# Reading a Nanobody Interface on Antibiotic Biosynthesis Monooxygenase

The target is an antibiotic biosynthesis monooxygenase from Bacillaceae, and the binder is a nanobody.

Target sequence: MQLQLRLLQANEEKGGELFRSLSKVAKSSREENGCIQYVLHRSLEDEDVYVLYETWTDEEALHNHIQSAHYQTYRSEIEPIVKDRSVYKLEKLGS

Starting nanobody: EVQLVESGGGVVQPGGSLRLSCVASRIGYKLYVMAWYRQTPGNQRDWLATILVDGKTVYADSVKGRFTVSRDNAKNTVYLQMNSLRPEDTALYYCRDLYNEYWGQGTLVTVSS

Predicted starting complex, target first:
Amino acid sequence: MQLQLRLLQANEEKGGELFRSLSKVAKSSREENGCIQYVLHRSLEDEDVYVLYETWTDEEALHNHIQSAHYQTYRSEIEPIVKDRSVYKLEKLGS
Amino acid sequence: EVQLVESGGGVVQPGGSLRLSCVASRIGYKLYVMAWYRQTPGNQRDWLATILVDGKTVYADSVKGRFTVSRDNAKNTVYLQMNSLRPEDTALYYCRDLYNEYWGQGTLVTVSS
């Protein structure tokens, strides 16, 4: 299981545009066979910051996601409007 | 551990051209969504161009028509062709792996007469 948390910060006044692109890709991503979770969050402290929590069955599922048409569309839309981004690849702790 | 390695930087006259290359240090490491940035002292890194897995490209307005990003999947290499260079293009140029969020160490481009 591949868990990751992606942070995306929009350019000033581009938060609405980023939200729309993220909403579209999230809908399509949830339809992928290997997608367990794809949840979009907005920061309560900065309205231009969005967080995706993603869970995928395996590395192959994630590779198929990044090659998909909806992923390509989403990336081309957000590249001019994203100021900053980061990713945390996660391991679930506990029992 | 993976390092991205840029090369091709140097000194060039205004109007000149350079081609930058970006490779991963680890054999077998696959480059997916890749971008080029540049940075001048005291400023944040500026996004220049992104190349997607399918080869589609997106450019910042400041470099459209002068810079071209491309990839050679057989060599697992991403390129930035820079034409019609200006003194304002003098910067440290970075490639970035946007899937894994790694940065390269940078290659210096100086445009000077």

All structures and binding effects described here were computed, not measured in a laboratory. Residues are numbered sequentially along each chain.

## CDR1 and CDR3 at His63 and Lys89

The first variant carries Tyr32Glu + Asn100Tyr. In the starting design, which is the first incumbent, Tyr32 in CDR1 packs against the target's His63 and Ile66, while Asn100 in CDR3 hydrogen-bonds to the target's Lys89. The pair is predicted to be severely damaging, so the starting design remains the incumbent. The model gives no reliable placement for either new side chain. One plausible problem is that Glu32 swaps an aromatic ring for a charge beside greasy Ile66.

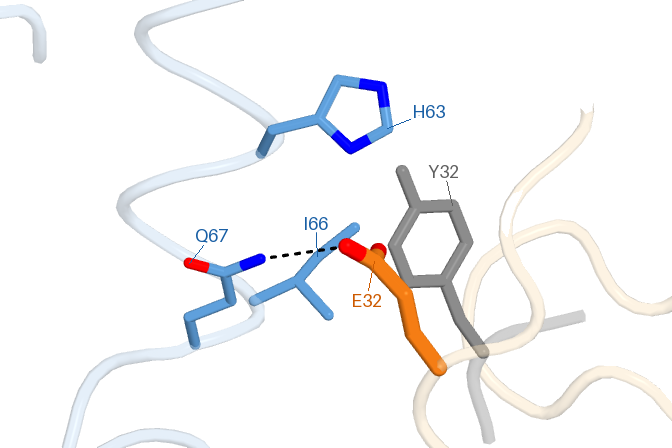
Tyr32Glu near the target's His63, Ile66 and Gln67, with the old side chain in gray, the new one in orange and target residues in blue. Throughout, dashed lines are the polar contacts of just the one model drawn; the discussion ignores those that don't recur across predictions.

## CDR2 along the target helix, and Glu101

Next comes Leu52Tyr + Asp54Tyr, both in CDR2. Leu52 lies against the target's Gln72, Arg75 and Ser76, and Asp54 also touches Gln72. Predicted binding is far weaker, and the incumbent stays. No trustworthy arrangement emerges, so there are no new contacts to read. Two large rings may simply be too bulky for the space these smaller residues occupied.

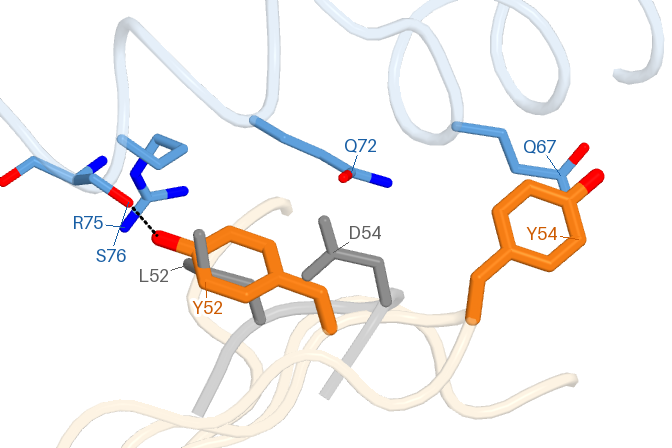
Leu52Tyr and Asp54Tyr near the target's Gln67, Gln72, Arg75 and Ser76.

Another variant combines Leu52Phe with Glu101Asp. Leu52 has the same helix contacts as before, and Glu101 in CDR3 packs on the target's Arg85, Ser86 and Val87. The change is expected to reduce affinity sharply, leaving the incumbent in place. The modelled interface is again too uncertain to interpret. Asp keeps the negative charge but is shorter than Glu, so lost reach is a possible factor, as is the bulk of Phe52.

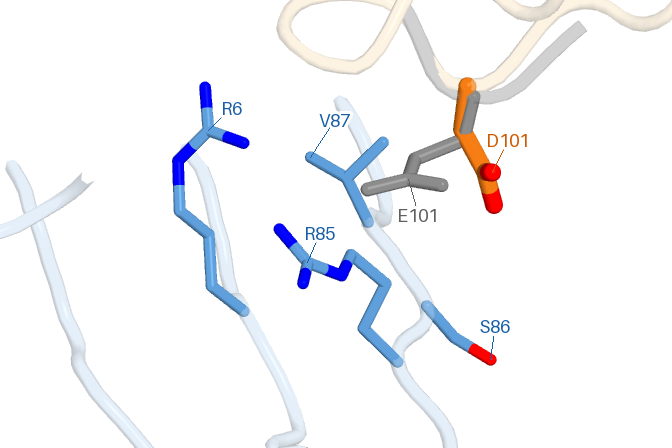
Glu101Asp near the target's Arg6, Arg85, Ser86 and Val87.

Asp54Asn + Glu101Asn removes a negative charge from each of two loops. Asp54 packs on the target's Gln72; Glu101 sits against Arg85, Ser86 and Val87. This variant is predicted to diminish binding greatly, and neither mutation is kept. Its contacts cannot be assigned with confidence. Losing the charge of Glu101 near the target's arginines is a reasonable suspect, though the two mutations are not separated.

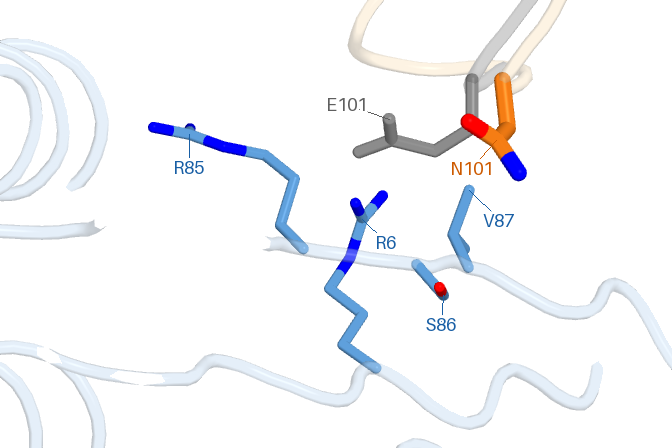
Glu101Asn near the target's Arg6, Arg85, Ser86 and Val87.

## All three loops together

Tyr32Phe + Val53Glu + Arg96Pro + Tyr99Phe spans CDR1, CDR2 and CDR3. Tyr32 covers the target's His63 and Ile66, and Val53 makes only slight contact with the helix. Arg96 hydrogen-bonds to the backbone of the target's Arg85, despite the like charges nearby. Tyr99 packs on Leu62 and Ile66, and its own backbone hydrogen-bonds to Arg6. The modelled interaction becomes much weaker, so the incumbent is unchanged. The model cannot settle on an interface. Pro96 cannot replace the hydrogen bond from the Arg96 side chain, which may be part of the loss.

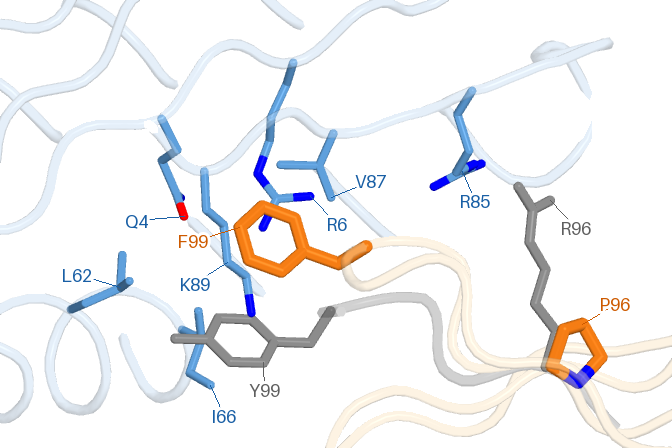
Tyr99Phe and Arg96Pro, with the variant laid onto the earlier design's pose, near the target's Gln4, Arg6, Leu62, Ile66, Arg85, Val87 and Lys89.

In Val33Ile + Asn100Trp, both replacements are larger. Val33 in CDR1 only grazes the target's Tyr71 and Arg75, while Asn100 hydrogen-bonds to Lys89. The pair is predicted to be advantageous and becomes the new incumbent. Ile33 now packs on Tyr71 and Arg75, and Trp100 spreads over Gln4, Leu62, Val87 and Lys89. Tyr99 also gains a side-chain hydrogen bond to Arg6. The extra nonpolar and aromatic surface probably outweighs the lost Asn100 bond, but the mutations arrive together.

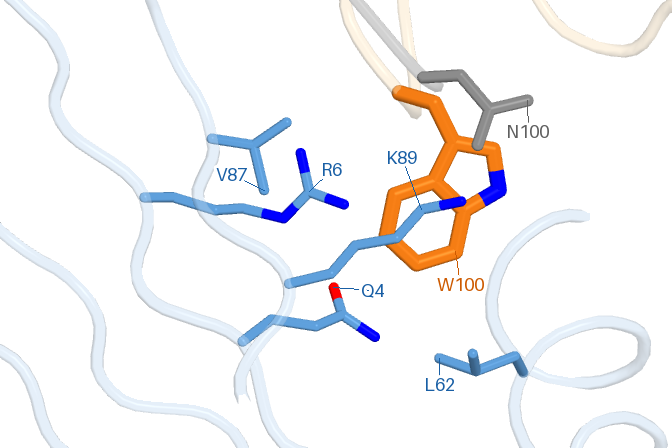
Asn100Trp near the target's Gln4, Arg6, Leu62, Val87 and Lys89.

Thr50Arg + Tyr99Ser follows. Thr50 in CDR2 hydrogen-bonds to the target's Glu79 and packs against it. Tyr99 is a hub, touching Gln4, Arg6, Leu62, Ile66 and Tyr71. Predicted binding drops steeply, and the incumbent holds. No dependable pose is available. Arg50 has a charge that could suit Glu79, so charge there does not explain the result; Ser99, much smaller and without a ring, is the likelier weakness.

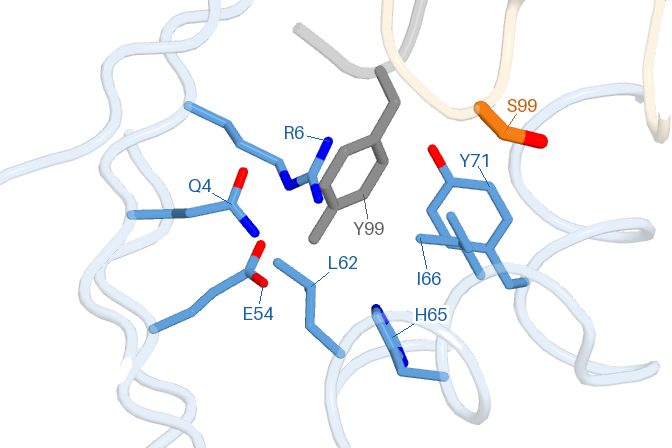
Tyr99Ser near the target's Gln4, Arg6, Glu54, Leu62, His65, Ile66 and Tyr71.

Lys30Ile + Ile33Val + Trp100Asn + Glu101Asp partly retraces earlier steps. Lys30 has little contact with His63, Ile33 packs on Tyr71 and Arg75, Trp100 covers its four-residue patch, and Glu101 rests on Arg85, Ser86 and Val87. The combination is predicted to be highly damaging and is dropped. Val33 now reaches only Arg75, Asn100 returns to a hydrogen bond with Lys89, and Asp101 keeps only Val87. Smaller side chains appear to leave less of the target covered.

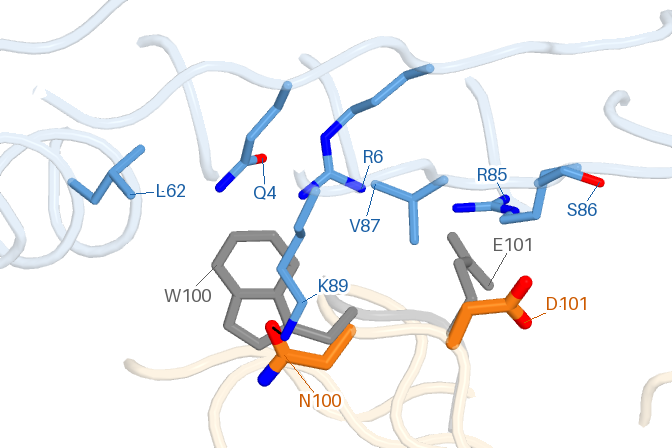
Trp100Asn and Glu101Asp near the target's Gln4, Arg6, Leu62, Arg85, Ser86, Val87 and Lys89.

## The charged patch around CDR3

Leu98Asn + Trp100Asp makes CDR3 more polar. Leu98 contributes a backbone hydrogen bond to the target's Arg75, and Trp100 packs on Gln4, Leu62, Val87 and Lys89. The variant is expected to enhance affinity and takes over as incumbent. Asn98 keeps the backbone bond and adds a hydrogen bond to Glu79, while Asp100 forms a salt bridge with Lys89. Glu101 also gains one with Arg6. Opposite charges probably compensate for the packing lost with Trp100.

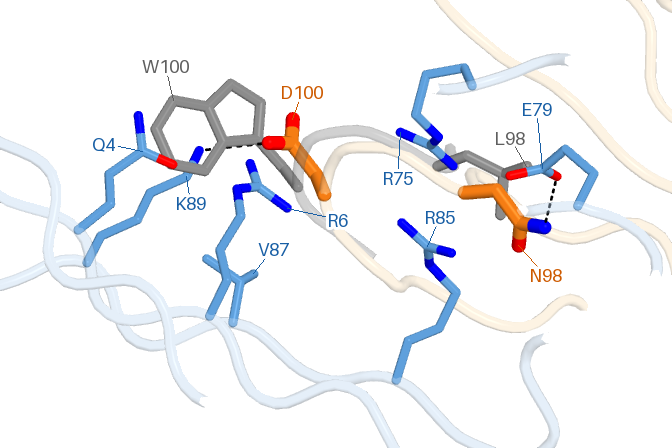
Trp100Asp and Leu98Asn near the target's Gln4, Arg6, Arg75, Glu79, Arg85, Val87 and Lys89.

Tyr32Ile + Val58Thr + Asp100Leu + Glu101Asn tests several contacts at once. Tyr32 hydrogen-bonds to His63 and packs on it and Ile66; Val58 in CDR2 packs on Ser76 and Pro80. Asp100 pairs with Lys89, and Glu101 with Arg6 and Arg85. Predicted binding is far weaker, so none of these mutations carries forward. Ile32 keeps only Ile66, Thr58 shifts to Glu79, Leu100 hardly meets Lys89, and Asn101 holds Arg85 without a salt bridge. The lost charge pairs offer a likely explanation.

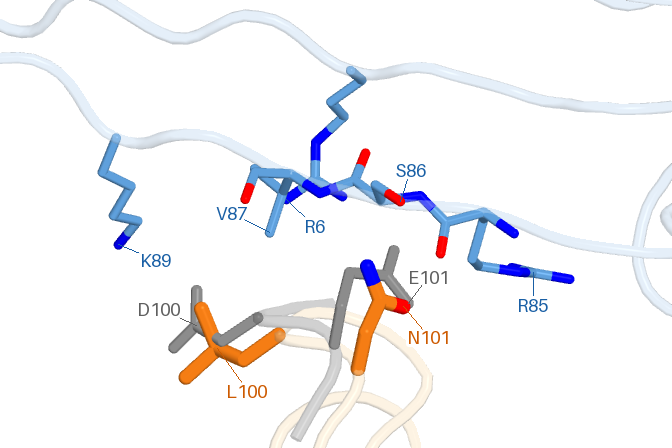
Glu101Asn and Asp100Leu near the target's Arg6, Arg85, Ser86, Val87 and Lys89.

Gly28Asp + Val53Ala + Asp54Asn + Asn98Ser brings four modest changes. Gly28 has no lasting target contact, Val53 packs on Gln67, Asp54 on Gln72, and Asn98 bonds to Arg75 through its backbone and to Glu79 through its side chain. Together they are predicted to boost binding, and this variant becomes the incumbent. Ala53 and Asn54 each gain a backbone hydrogen bond to Gln72, and the Ser98 side chain now bonds to Arg75. Asp28 still touches nothing steadily. The added polar contacts may help, although Glu101 loses its salt bridge with Arg6.

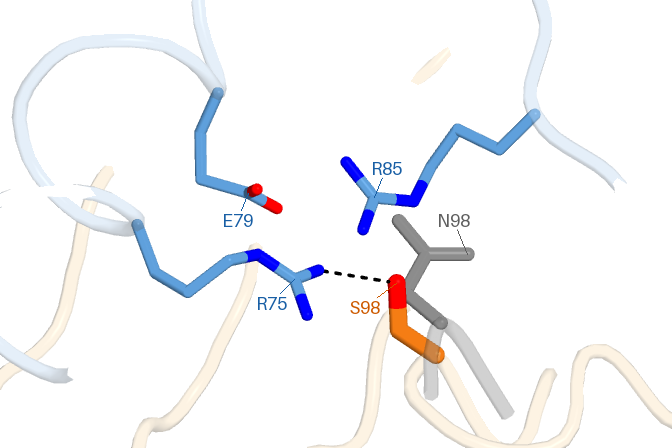
Asn98Ser near the target's Arg75, Glu79 and Arg85.

## CDR1 and CDR2 revisited

Tyr32Asp + Leu52Trp returns to two packing positions. Tyr32 covers the target's His63, Ile66 and Gln67; Leu52 covers Gln72, Arg75 and Ser76. The mutations are predicted to be strongly damaging, and the incumbent survives. Asp32 retains only Ile66, and Trp52 loses Ser76. Nearby, Asn54 also gives up its backbone bond to Gln72. A small charged residue is a poor substitute for Tyr beside Ile66, which may contribute.

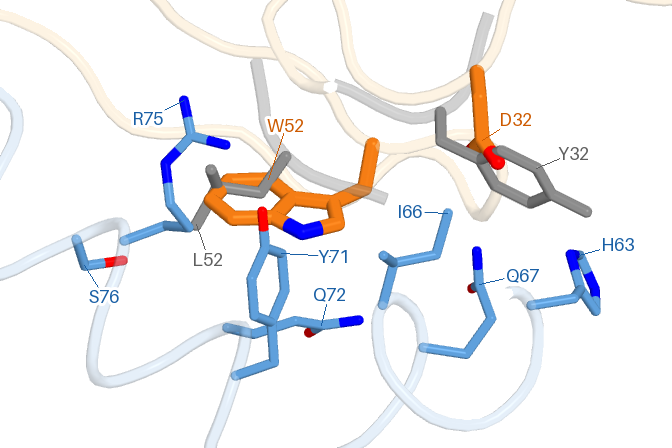
Leu52Trp and Tyr32Asp near the target's His63, Ile66, Gln67, Tyr71, Gln72, Arg75 and Ser76.

With Thr50Asp + Val58Leu, the changes face the end of the helix. Thr50 hydrogen-bonds to Glu79 and packs on it, while Val58 nestles against Ser76, Glu79 and Pro80. The modelled interaction gets much weaker, and the incumbent stays put. The new contacts are too uncertain to describe. Asp50 would place a negative charge near the target's negative Glu79, so repulsion is a sensible inference.

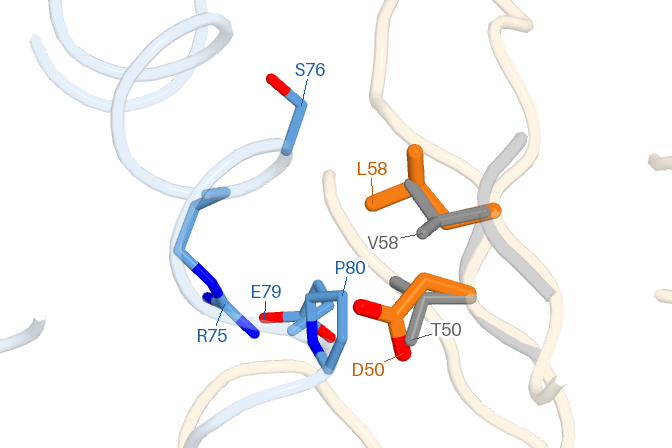
Val58Leu and Thr50Asp, with the variant laid onto the earlier design's pose, near the target's Arg75, Ser76, Glu79 and Pro80.

## CDR3 and its neighbors

Ser98Leu + Asp100Asn changes two polar CDR3 positions. Ser98 bonds to Arg75 through both backbone and side chain, and Asp100 has its salt bridge with Lys89. The pair is expected to reduce affinity heavily; the incumbent is retained. Leu98 makes only faint contacts, while Asn100 still packs on and hydrogen-bonds to Lys89, but without a charge. Lost polar and ionic contacts fit the outcome.

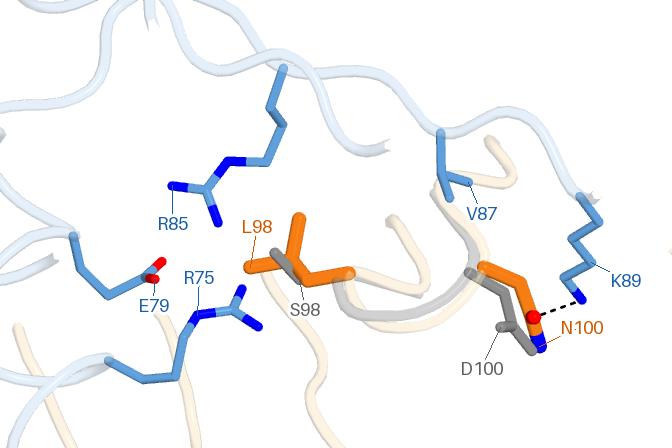
Ser98Leu and Asp100Asn near the target's Arg75, Glu79, Arg85, Val87 and Lys89.

Leu52Arg + Asn54Gln + Tyr99Asp + Glu101Val alters both CDR2 and CDR3. Leu52 and Asn54 hold the helix, Tyr99 packs on Arg6, Ile66 and Tyr71, and Glu101 pairs with Arg85. This is predicted to be very damaging, so the incumbent remains. The binder adopts a different pose: Arg52 pairs with Asp84, Asp99 with Arg75 and Arg85, and Val101 packs on Glu59, Leu62 and Lys89. These new salt bridges evidently do not rescue the prediction, and the contacts alone do not show why.

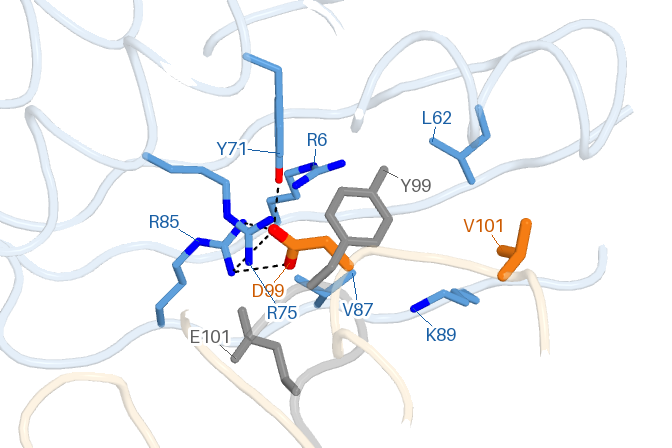
Tyr99Asp and Glu101Val near the target's Arg6, Leu62, Tyr71, Arg75, Arg85, Val87 and Lys89.

Asn54Gln + Tyr99Trp makes both side chains larger. Asn54 packs on Gln72 and bonds to it through its backbone; Tyr99 packs on Arg6, Ile66 and Tyr71, with backbone and side-chain bonds to Arg6. The pair is predicted to be tolerated, with binding about the same, so the incumbent is not replaced. Gln54 now hydrogen-bonds to Gln67. Trp99 loses the side-chain bond to Arg6 but adds packing on Leu62, a trade that may roughly balance.

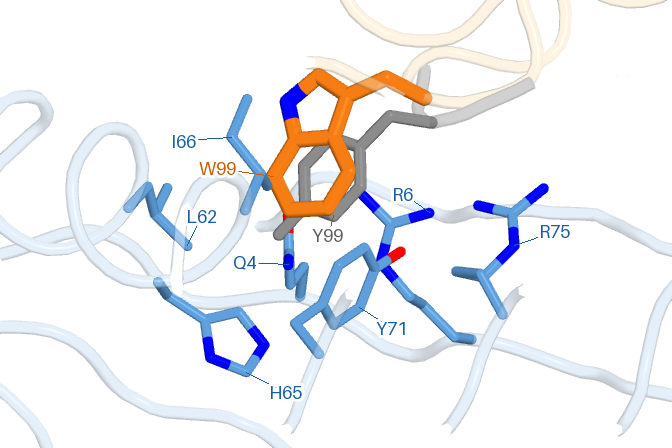
Tyr99Trp near the target's Gln4, Arg6, Leu62, His65, Ile66, Tyr71 and Arg75.

Tyr32Glu + Arg96Thr + Asp100Ser + Tyr102Lys touches both ends of the interface. Tyr32 packs on His63, Ile66 and Gln67, Arg96 bonds to the backbone of Arg85, Asp100 pairs with Lys89, and Tyr102 lightly touches Lys89. Predicted binding falls far below the incumbent, which is kept. Glu32 does hydrogen-bond to His63 and Gln67, but Thr96 and Lys102 find no stable partner and Ser100 barely meets Val87. The loss of Asp100's charge pair is a likely contributor.

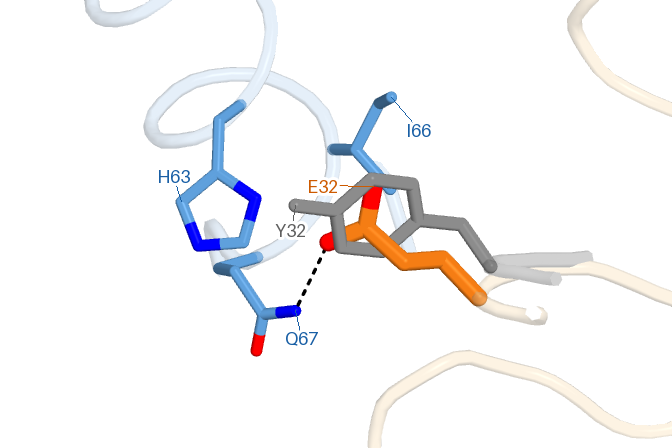
Tyr32Glu near the target's His63, Ile66 and Gln67.

## The best design

The overall best is the variant that introduced Gly28Asp + Val53Ala + Asp54Asn + Asn98Ser. Relative to the start, it carries Gly28Asp, Val33Ile, Val53Ala, Asp54Asn, Leu98Ser and Asn100Asp, and its predicted binding is far stronger.

Best nanobody: EVQLVESGGGVVQPGGSLRLSCVASRIDYKLYIMAWYRQTPGNQRDWLATILANGKTVYADSVKGRFTVSRDNAKNTVYLQMNSLRPEDTALYYCRDSYDEYWGQGTLVTVSS

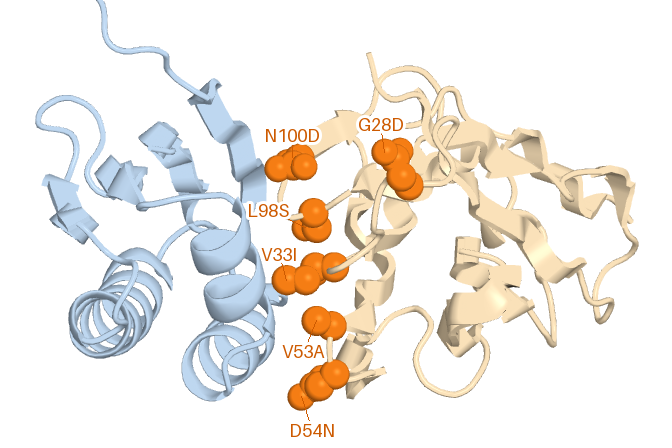
The whole final complex, with the target in pale blue, the binder in pale orange, and the side chains that differ from the start as orange spheres.

## What this target wants from a binder

The predictions favor a binder that lays nonpolar and aromatic side chains along the target's helix and places acidic ones by its basic strand residues. In CDR1, keep Tyr32 over His63 and Ile66: every variant that replaces it, whether with an acid, Phe or Ile, does much worse, though always with other changes. Ile33 is a good companion, packing near Tyr71 and Arg75.

In CDR2, favor Leu52; aromatic residues and Arg there all appear in losing variants. Small Thr50 and Val58 suit the area around Glu79 and Pro80, and an acid at position 50 is best avoided. Position 54 is more forgiving: Asn appears in both a losing and a winning combination, and Gln in a neutral one.

In CDR3, position 99 wants a large aromatic residue, with Tyr or Trp both acceptable; Ser and Asp come with large losses. Phe99 was tried only among several changes, so it remains unresolved. Keep Arg96 for its bond to the backbone of Arg85, and a small polar residue at position 98. Asp100 suits Lys89, and its replacements by Asn, Ser or Leu all accompany sharp drops. Trp100 also worked in an earlier incumbent, so charge is not the only solution. Keep Glu101 near Arg85: even Asp fares badly in company. Because most mutations were tested together, these are leads to test singly, not settled rules.